# Shaping a minibinder against a metal-sulfur cluster biosynthetic enzyme

The target was a metal-sulfur cluster biosynthetic enzyme from Bacteroidota, or possibly one domain of it.

Target sequence: MDPILKEQIEDTIASVMHPAIDLSLTTLGMVKKVVITDDTVEVIFAFPFANIPIANQLIDSVRIPVTNLGAKFSYEVVIMTEEERQRFLQLEASAWKGNQG

Starting minibinder, 78 residues: NEEEEEEEEEDEEDEEELKAKAEKTRKAIKELMKRLLDIIRKGPDDPEARDEIENLIVNLRWLLKLYMDYKAALKKAQ

Predicted starting complex, target first:
């Protein structure tokens, strides 16, 4: 993949915000890994628990801008380790305060 | 002029998408609330129930914020 396009894709993914938490999916650890090959972007999502009702919305919030940049998109979902989940919960709690004012 | 908050451009498809998202979110909230109440009724001392309650509360928090955002966006579009 063109290095300039690759960097643009990486920056775009890093900027995607959680729809309910005032933090990016990457900061929350919900985007765990991004692998870019010749024409495909693979994202490994990590969720704090199974059966998240907005899982598809979270995945689409990354898929849509990536495909808009012209890359193919694939993904996998894994469940956060307990350490990752605890960090996620701490980050969510910190972001929650600013909006509930 | 009047562009301090113009955003309403008459996008009918966006309004229909917002309606669908709001309804899906409302249904998910109802399902999770029912699940939460069922767990609470069954007994408070089950360790697995405690973990599920925490997960449900996190999901409900997200869904409630999304629902309120969708409803506010619909009010502006209508």
């Amino acid at each position: 993949m063109d290095p300039i396009l690759k960097e643009q894709i990486e920056d775009t993914i890093a900027s995607v915000m959680h729809p309910a938490i005032d933090l990016s999916l990457t900061t929350l650890g919900m985007v765990k890994k991004v692998v870019i090959t010749d024409d495909t972007v693979e994202v490994i999502f990590a969720f704090p628990f199974a059966n998240i009702p907005i899982a598809n919305q979270l995945i689409d919030s990354v898929r849509i801008p990536v495909t808009n940049l012209g890359a193919k998109f694939s993904y996998e979902v894994v469940i956060m380790t307990e350490e990752e989940r605890q960090r996620f919960l701490q980050l969510e709690a910190s972001a929650w305060k600013g909006n509930q004012g | 002029n009047e562009e301090e908050e113009e955003e309403e451009e008459e996008d009918e498809e966006d309004e229909e998408e917002l309606k669908a998202k709001a309804e899906k979110t409302r249904k998910a909230i109802k399902e999770l609330m029912k699940r939460l109440l069922d767990i609470i009724r069954k007994g408070p001392d089950d360790p697995e129930a405690r973990d599920e309650i925490e997960n449900l509360i996190v999901n409900l928090r997200w869904l409630l914020k999304l629902y309120m955002d969708y409803k506010a966006a619909l009010k502006k579009a209508q």

The target's site combined largely nonpolar loop segments, H18 to I21 and F49 to I54, with R85, F88, E92 and W96. The binder initially met it with its second helix.

Every structure and effect described here was computed, and none was measured in a laboratory. Each mutant was made from, and compared with, the best design so far, called the incumbent. All changes were in the binder.

## 1. A28L+R61Y+K65F+D69E

Binder R61 formed a salt bridge with target E92 and lay against W96. K65 touched target A20, D69 grazed target P19, and A28 had no lasting contact. Predicted binding was weaker, and the starting design stayed. The mutant could not be placed reliably, so no single change could be blamed.

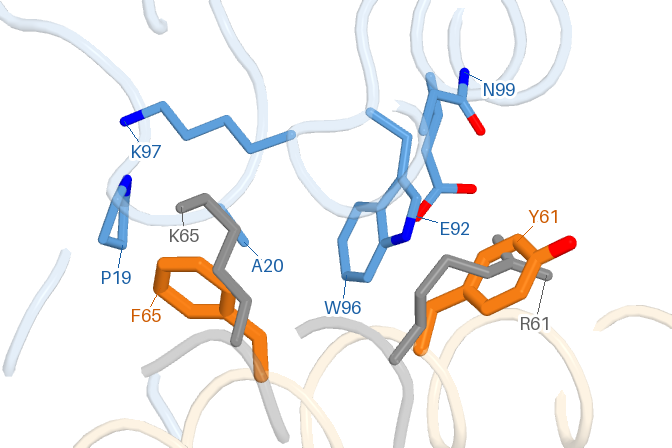
K65F and R61Y are shown near target A20, E92 and W96, with old side chains gray, new ones orange and target residues blue. Only one of the repeated predictions is pictured each time, with dashes for its possible hydrogen bonds; only those that persist from model to model count as bonds in the text.

## 2. K65I

This change replaced only the lysine resting against target A20. Predicted affinity was far higher, and the mutant became the incumbent. I65 kept that contact and also reached target W96 and K97, while binder R61 gained a backbone hydrogen bond with W96. A compact, uncharged side chain probably suited the space between alanine and tryptophan better than flexible, charged lysine.

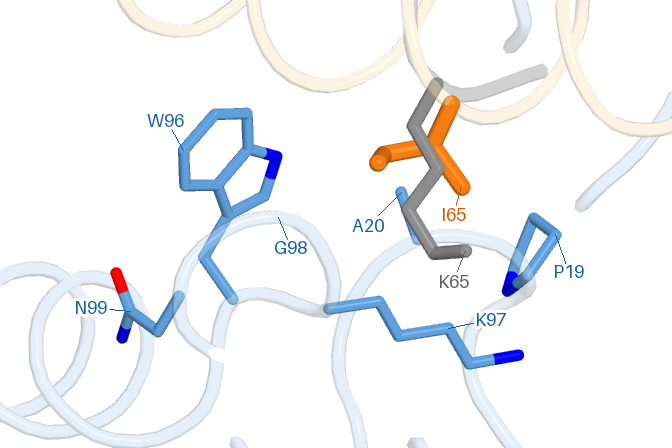
K65I is shown among target P19, A20, W96 and K97.

## 3. N59Y

Binder N59 sat against target F49 and P53. Computed binding went down sharply with tyrosine, and the change was dropped. No dependable bound arrangement emerged; the ring may have been too large for a closely fitted position.

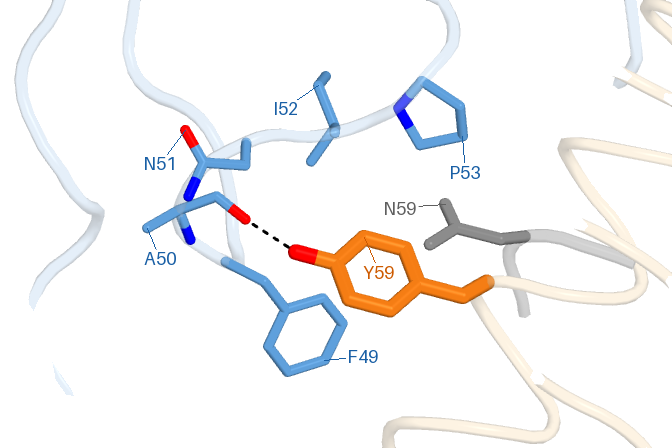
N59Y appears beside the target loop from F49 to P53.

## 4. E5G+D46S+D51E+Y70F

Of these binder residues, only Y70 engaged the target, through a hydrogen bond to Q57. The set was predicted to be harmless but offered no gain, so the incumbent stayed. F70 lost the contact, while E51 reached target R85. Either both interactions mattered little or their effects cancelled.

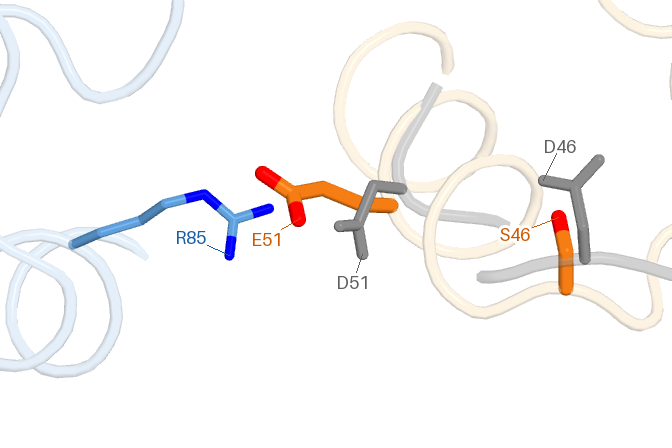
D51E and D46S are drawn with target R85.

## 5. L63I

Binder L63, in the second helix, leaned on target P53. Its isomer was predicted to diminish binding greatly and was rejected. I63 only brushed target P53 and I54. Isoleucine is similarly hydrophobic but branches closer to the backbone, which suggests that shape mattered here.

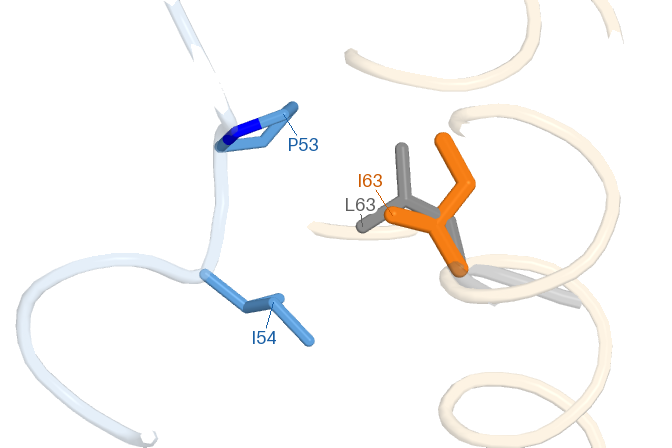
L63I is shown next to target P53 and I54.

## 6. L32Y

From the first helix, binder L32 just reached target P53. Predicted affinity was lower with tyrosine, and leucine stayed. Y32 actually made fuller contact with P53, so the contacts did not explain the loss.

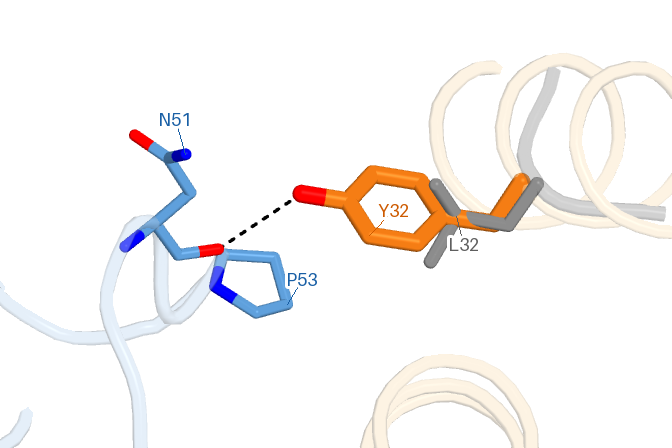
L32Y appears with target N51 and P53.

## 7. R61Y+W62Y+L63I+I65Y

Binder W62 nestled among target H18, A20, I21, M30, I52, I54 and F88 and hydrogen-bonded to E92. Around it, R61 engaged target E92 and W96, L63 met target P53, and I65 touched target A20, W96 and K97.

Predicted binding was far weaker, and the mutant, which had no credible placement, was discarded. L63I had been damaging alone and may have sufficed. Tyrosine might also have filled the tryptophan's pocket poorly, but that change was not isolated.

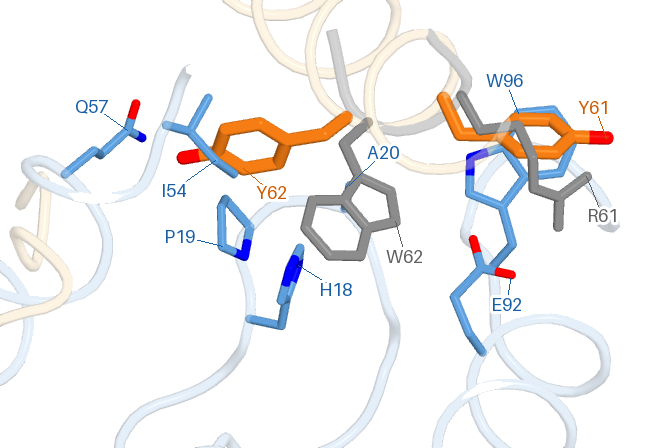
W62Y and R61Y, laid onto the earlier design's pose, are shown near target H18, A20, I54, E92 and W96.

## 8. N59D

Binder N59, against target F49 and P53, was exchanged for an acid of nearly the same shape. The change was predicted to be very harmful and was not kept. The complex could not be modelled with confidence. Since both tyrosine and aspartate failed, size alone seemed an insufficient explanation: the position may need a small, neutral side chain able to donate a hydrogen bond.

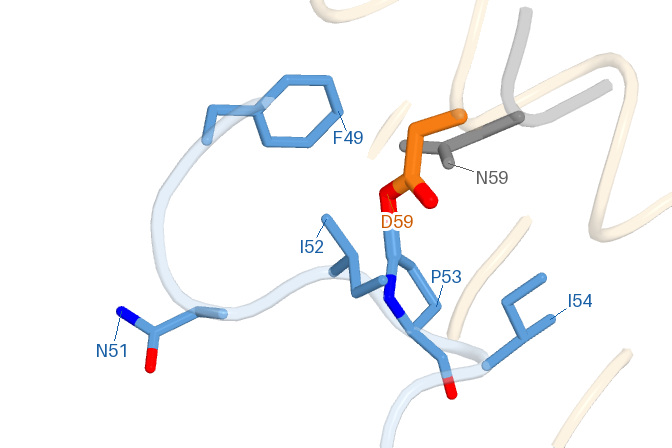
N59D is drawn beside target F49, N51, I52 and P53.

## 9. A28W+L32Y+N55S+D69I

Binder A28 had no stable target partner, and N55 lay against target F49. L32 and D69 skimmed target P53 and P19, respectively. Computed binding went down, leaving the incumbent in place.

W28 and Y32 both met target P53, S55 remained against F49, and I69 still only skimmed P19. Binder N59 traded its F49 contact for a hydrogen bond to the backbone of target N51. L32Y, unfavorable alone, was a plausible cause of the loss.

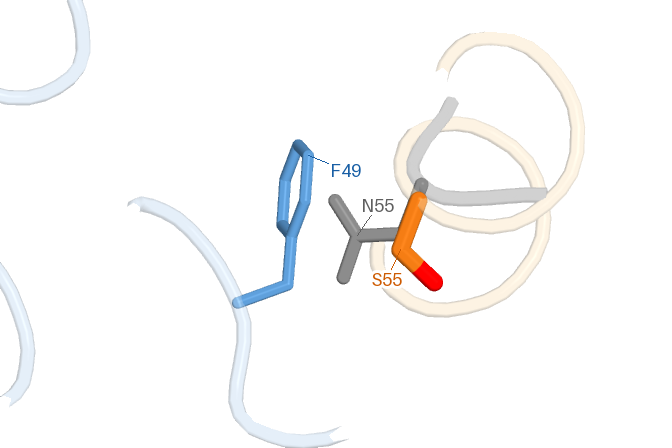
N55S is shown with target F49.

## 10. A28W+I39L+E54L+N55S

In the binder's first helix, A28 and I39 made no persistent target contact. In the second, E54 grazed target R85 and N55 touched target F49. The combination was predicted to boost binding and became the incumbent.

W28 and the retained L32 now rested on target P53, L54 and S55 met target F49, and L39 stayed out of contact. Binder N59 again left F49 for the backbone of target N51. Added nonpolar cover over F49 and P53 probably helped, although no change could be credited alone. Mutant 9 shared A28W+N55S, so the accompanying changes separated the two outcomes.

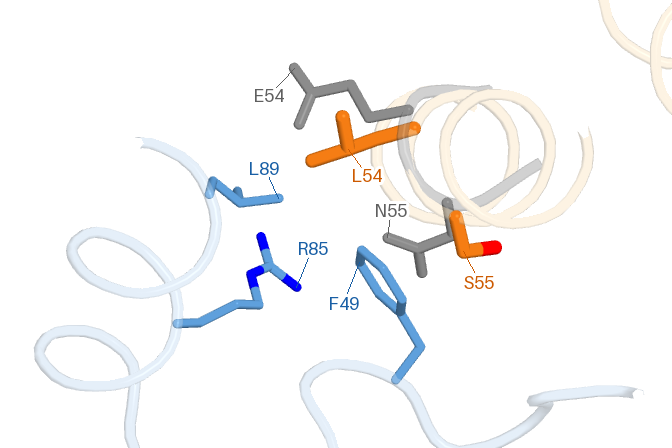
E54L and N55S appear near target F49, R85 and L89.

## 11. E15L

Binder E15 lay in the first helix, away from the interface. Predicted binding was essentially unchanged, and the incumbent stayed. Leucine made no contact either, which probably explained the indifference.

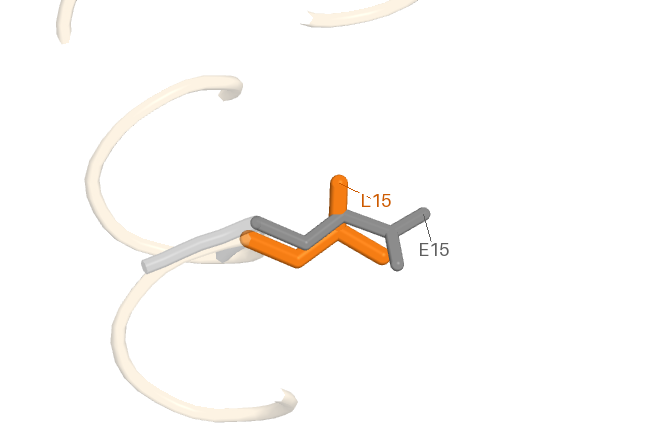
E15L is shown with no target residue near enough to draw.

## 12. E6L

Binder E6, near the amino terminus, also lacked a target partner. Computed binding held about level, and the change was not adopted. L6 likewise remained clear of the target, so losing this charge apparently mattered little.

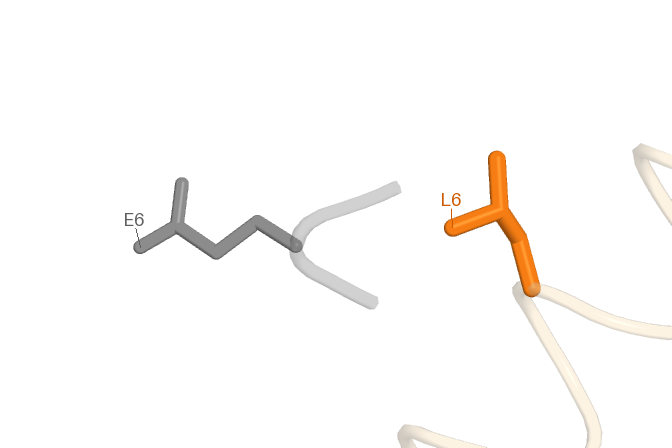
E6L is shown with the old binder laid onto the new pose and no target residue in range.

## 13. L63V

In this incumbent, binder L63 touched target P53 and I54 only lightly. Predicted affinity was lower with valine, so leucine was retained. V63 made the same faint contacts, which left the loss unexplained. Valine and isoleucine both branch at the beta carbon, however, and may have suited this helical position less well than leucine.

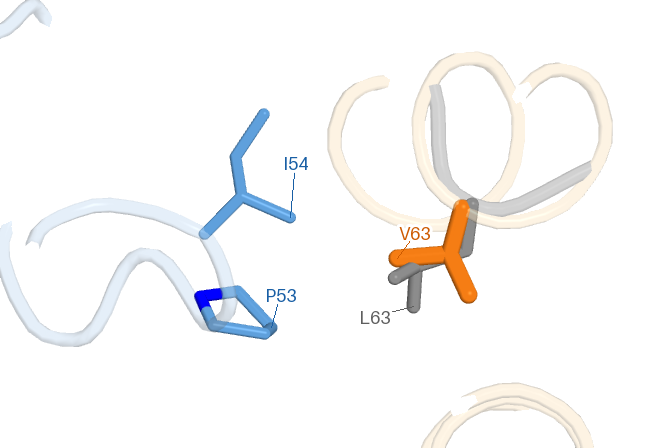
L63V is drawn beside target P53 and I54.

## 14. K34A+D51E+S55A+L64P

Binder D51 brushed target R85 and S55 met target F49, while K34 and L64 had no regular target contact. Computed binding went down steeply, and the mutant was rejected.

E51 nevertheless formed a salt bridge with R85, A55 kept the F49 contact, and A34 and P64 stayed off the target. The contacts thus offered no explanation. Proline was the likeliest cause, because it lacks the backbone hydrogen that a helix needs and could have distorted the segment carrying binder W62 and I65.

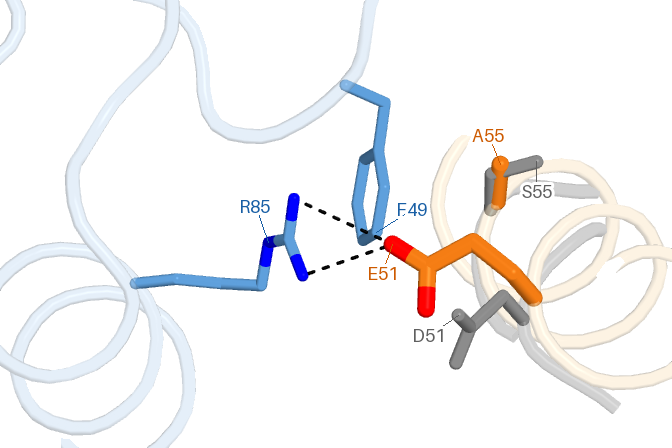
S55A and D51E appear with target F49 and R85.

## 15. L63M+L64Y+L66K+D69Q

Binder L66 lay against target P19 and I54. L63 grazed target P53 and I54, D69 grazed target P19, and L64 had no firm contact. Predicted binding was much weaker, and the incumbent stood. No reliable complex was obtained. Placing lysine's charge against a nonpolar patch was a plausible cause, though the other changes may have contributed.

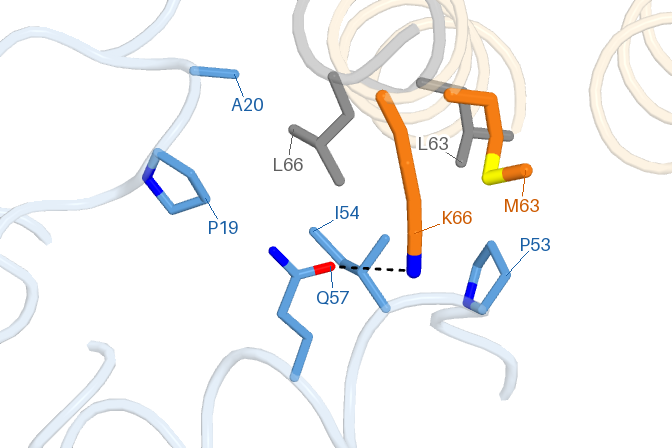
L66K and L63M are shown near target P19, A20, P53, I54 and Q57.

## 16. L54V

Binder L54 rested on target F49. Valine was predicted to be harmless, without enough benefit to be kept. V54 touched target F49 and L89, and binder V58 gained contact with target E92. This position appeared to accept either aliphatic shape.

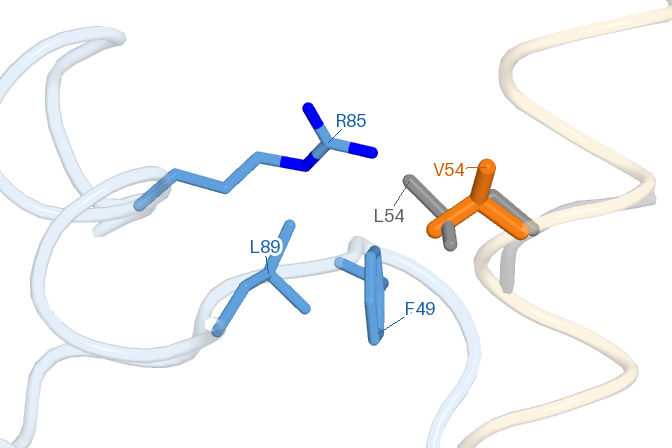
L54V is drawn among target F49, R85 and L89.

## 17. L64V

Binder L64 sat between interface residues but made no sustained target contact. Predicted affinity stayed about the same, and the incumbent remained. V64 made none either. This tolerance suggested that leucine itself was dispensable, consistent with a proline-specific problem in mutant 14.

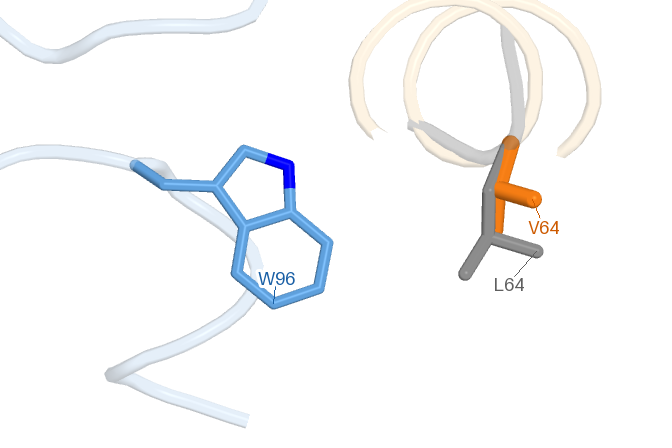
L64V is shown near target W96.

## The resulting design and the target's preferences

The best design was mutant 10, which carried A28W+I39L+E54L+N55S+K65I relative to the start. Its predicted binding was far stronger than the starting design's, and its interface was modelled with confidence.

Final sequence: NEEEEEEEEEDEEDEEELKAKAEKTRKWIKELMKRLLDLIRKGPDDPEARDEILSLIVNLRWLLILYMDYKAALKKAQ

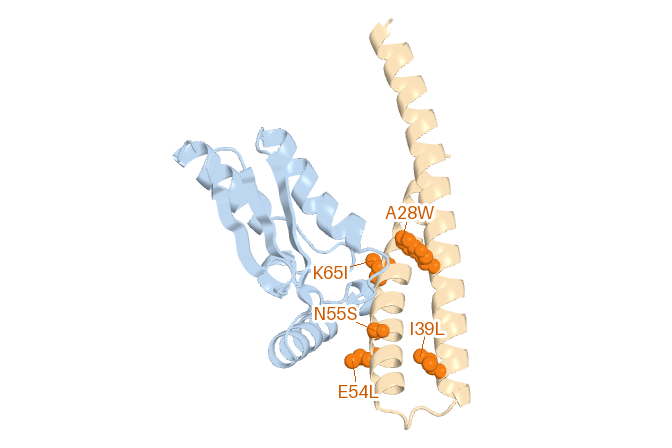
The whole final complex is shown with the target pale blue, the binder pale orange and side chains that differ from the start as orange spheres.

The predictions favored a largely nonpolar helical face centered on binder W62, which filled a pocket and hydrogen-bonded to target E92. Beside it, R61 paired with target E92 and engaged W96, while L66 covered target P19 and I54; these binder residues were never changed singly. The clearest gain came from isoleucine at binder position 65, between target A20 and W96.

Along the target's F49 to P53 loop, the predictions favored a neutral amide at binder position 59 and leucine at 63. Aliphatic residues at 54 and 58, with serine at 55, covered target F49, while tryptophan at 28 and leucine at 32 covered target P53. The benefit at 28, 54 and 55 was seen only in combination.

The predictions argued against tyrosine or aspartate at binder position 59, beta branching at 63 and tyrosine at 32, and less certainly against proline at 64 and lysine at 66. Changing the distant glutamates at 6 and 15 brought no predicted advantage.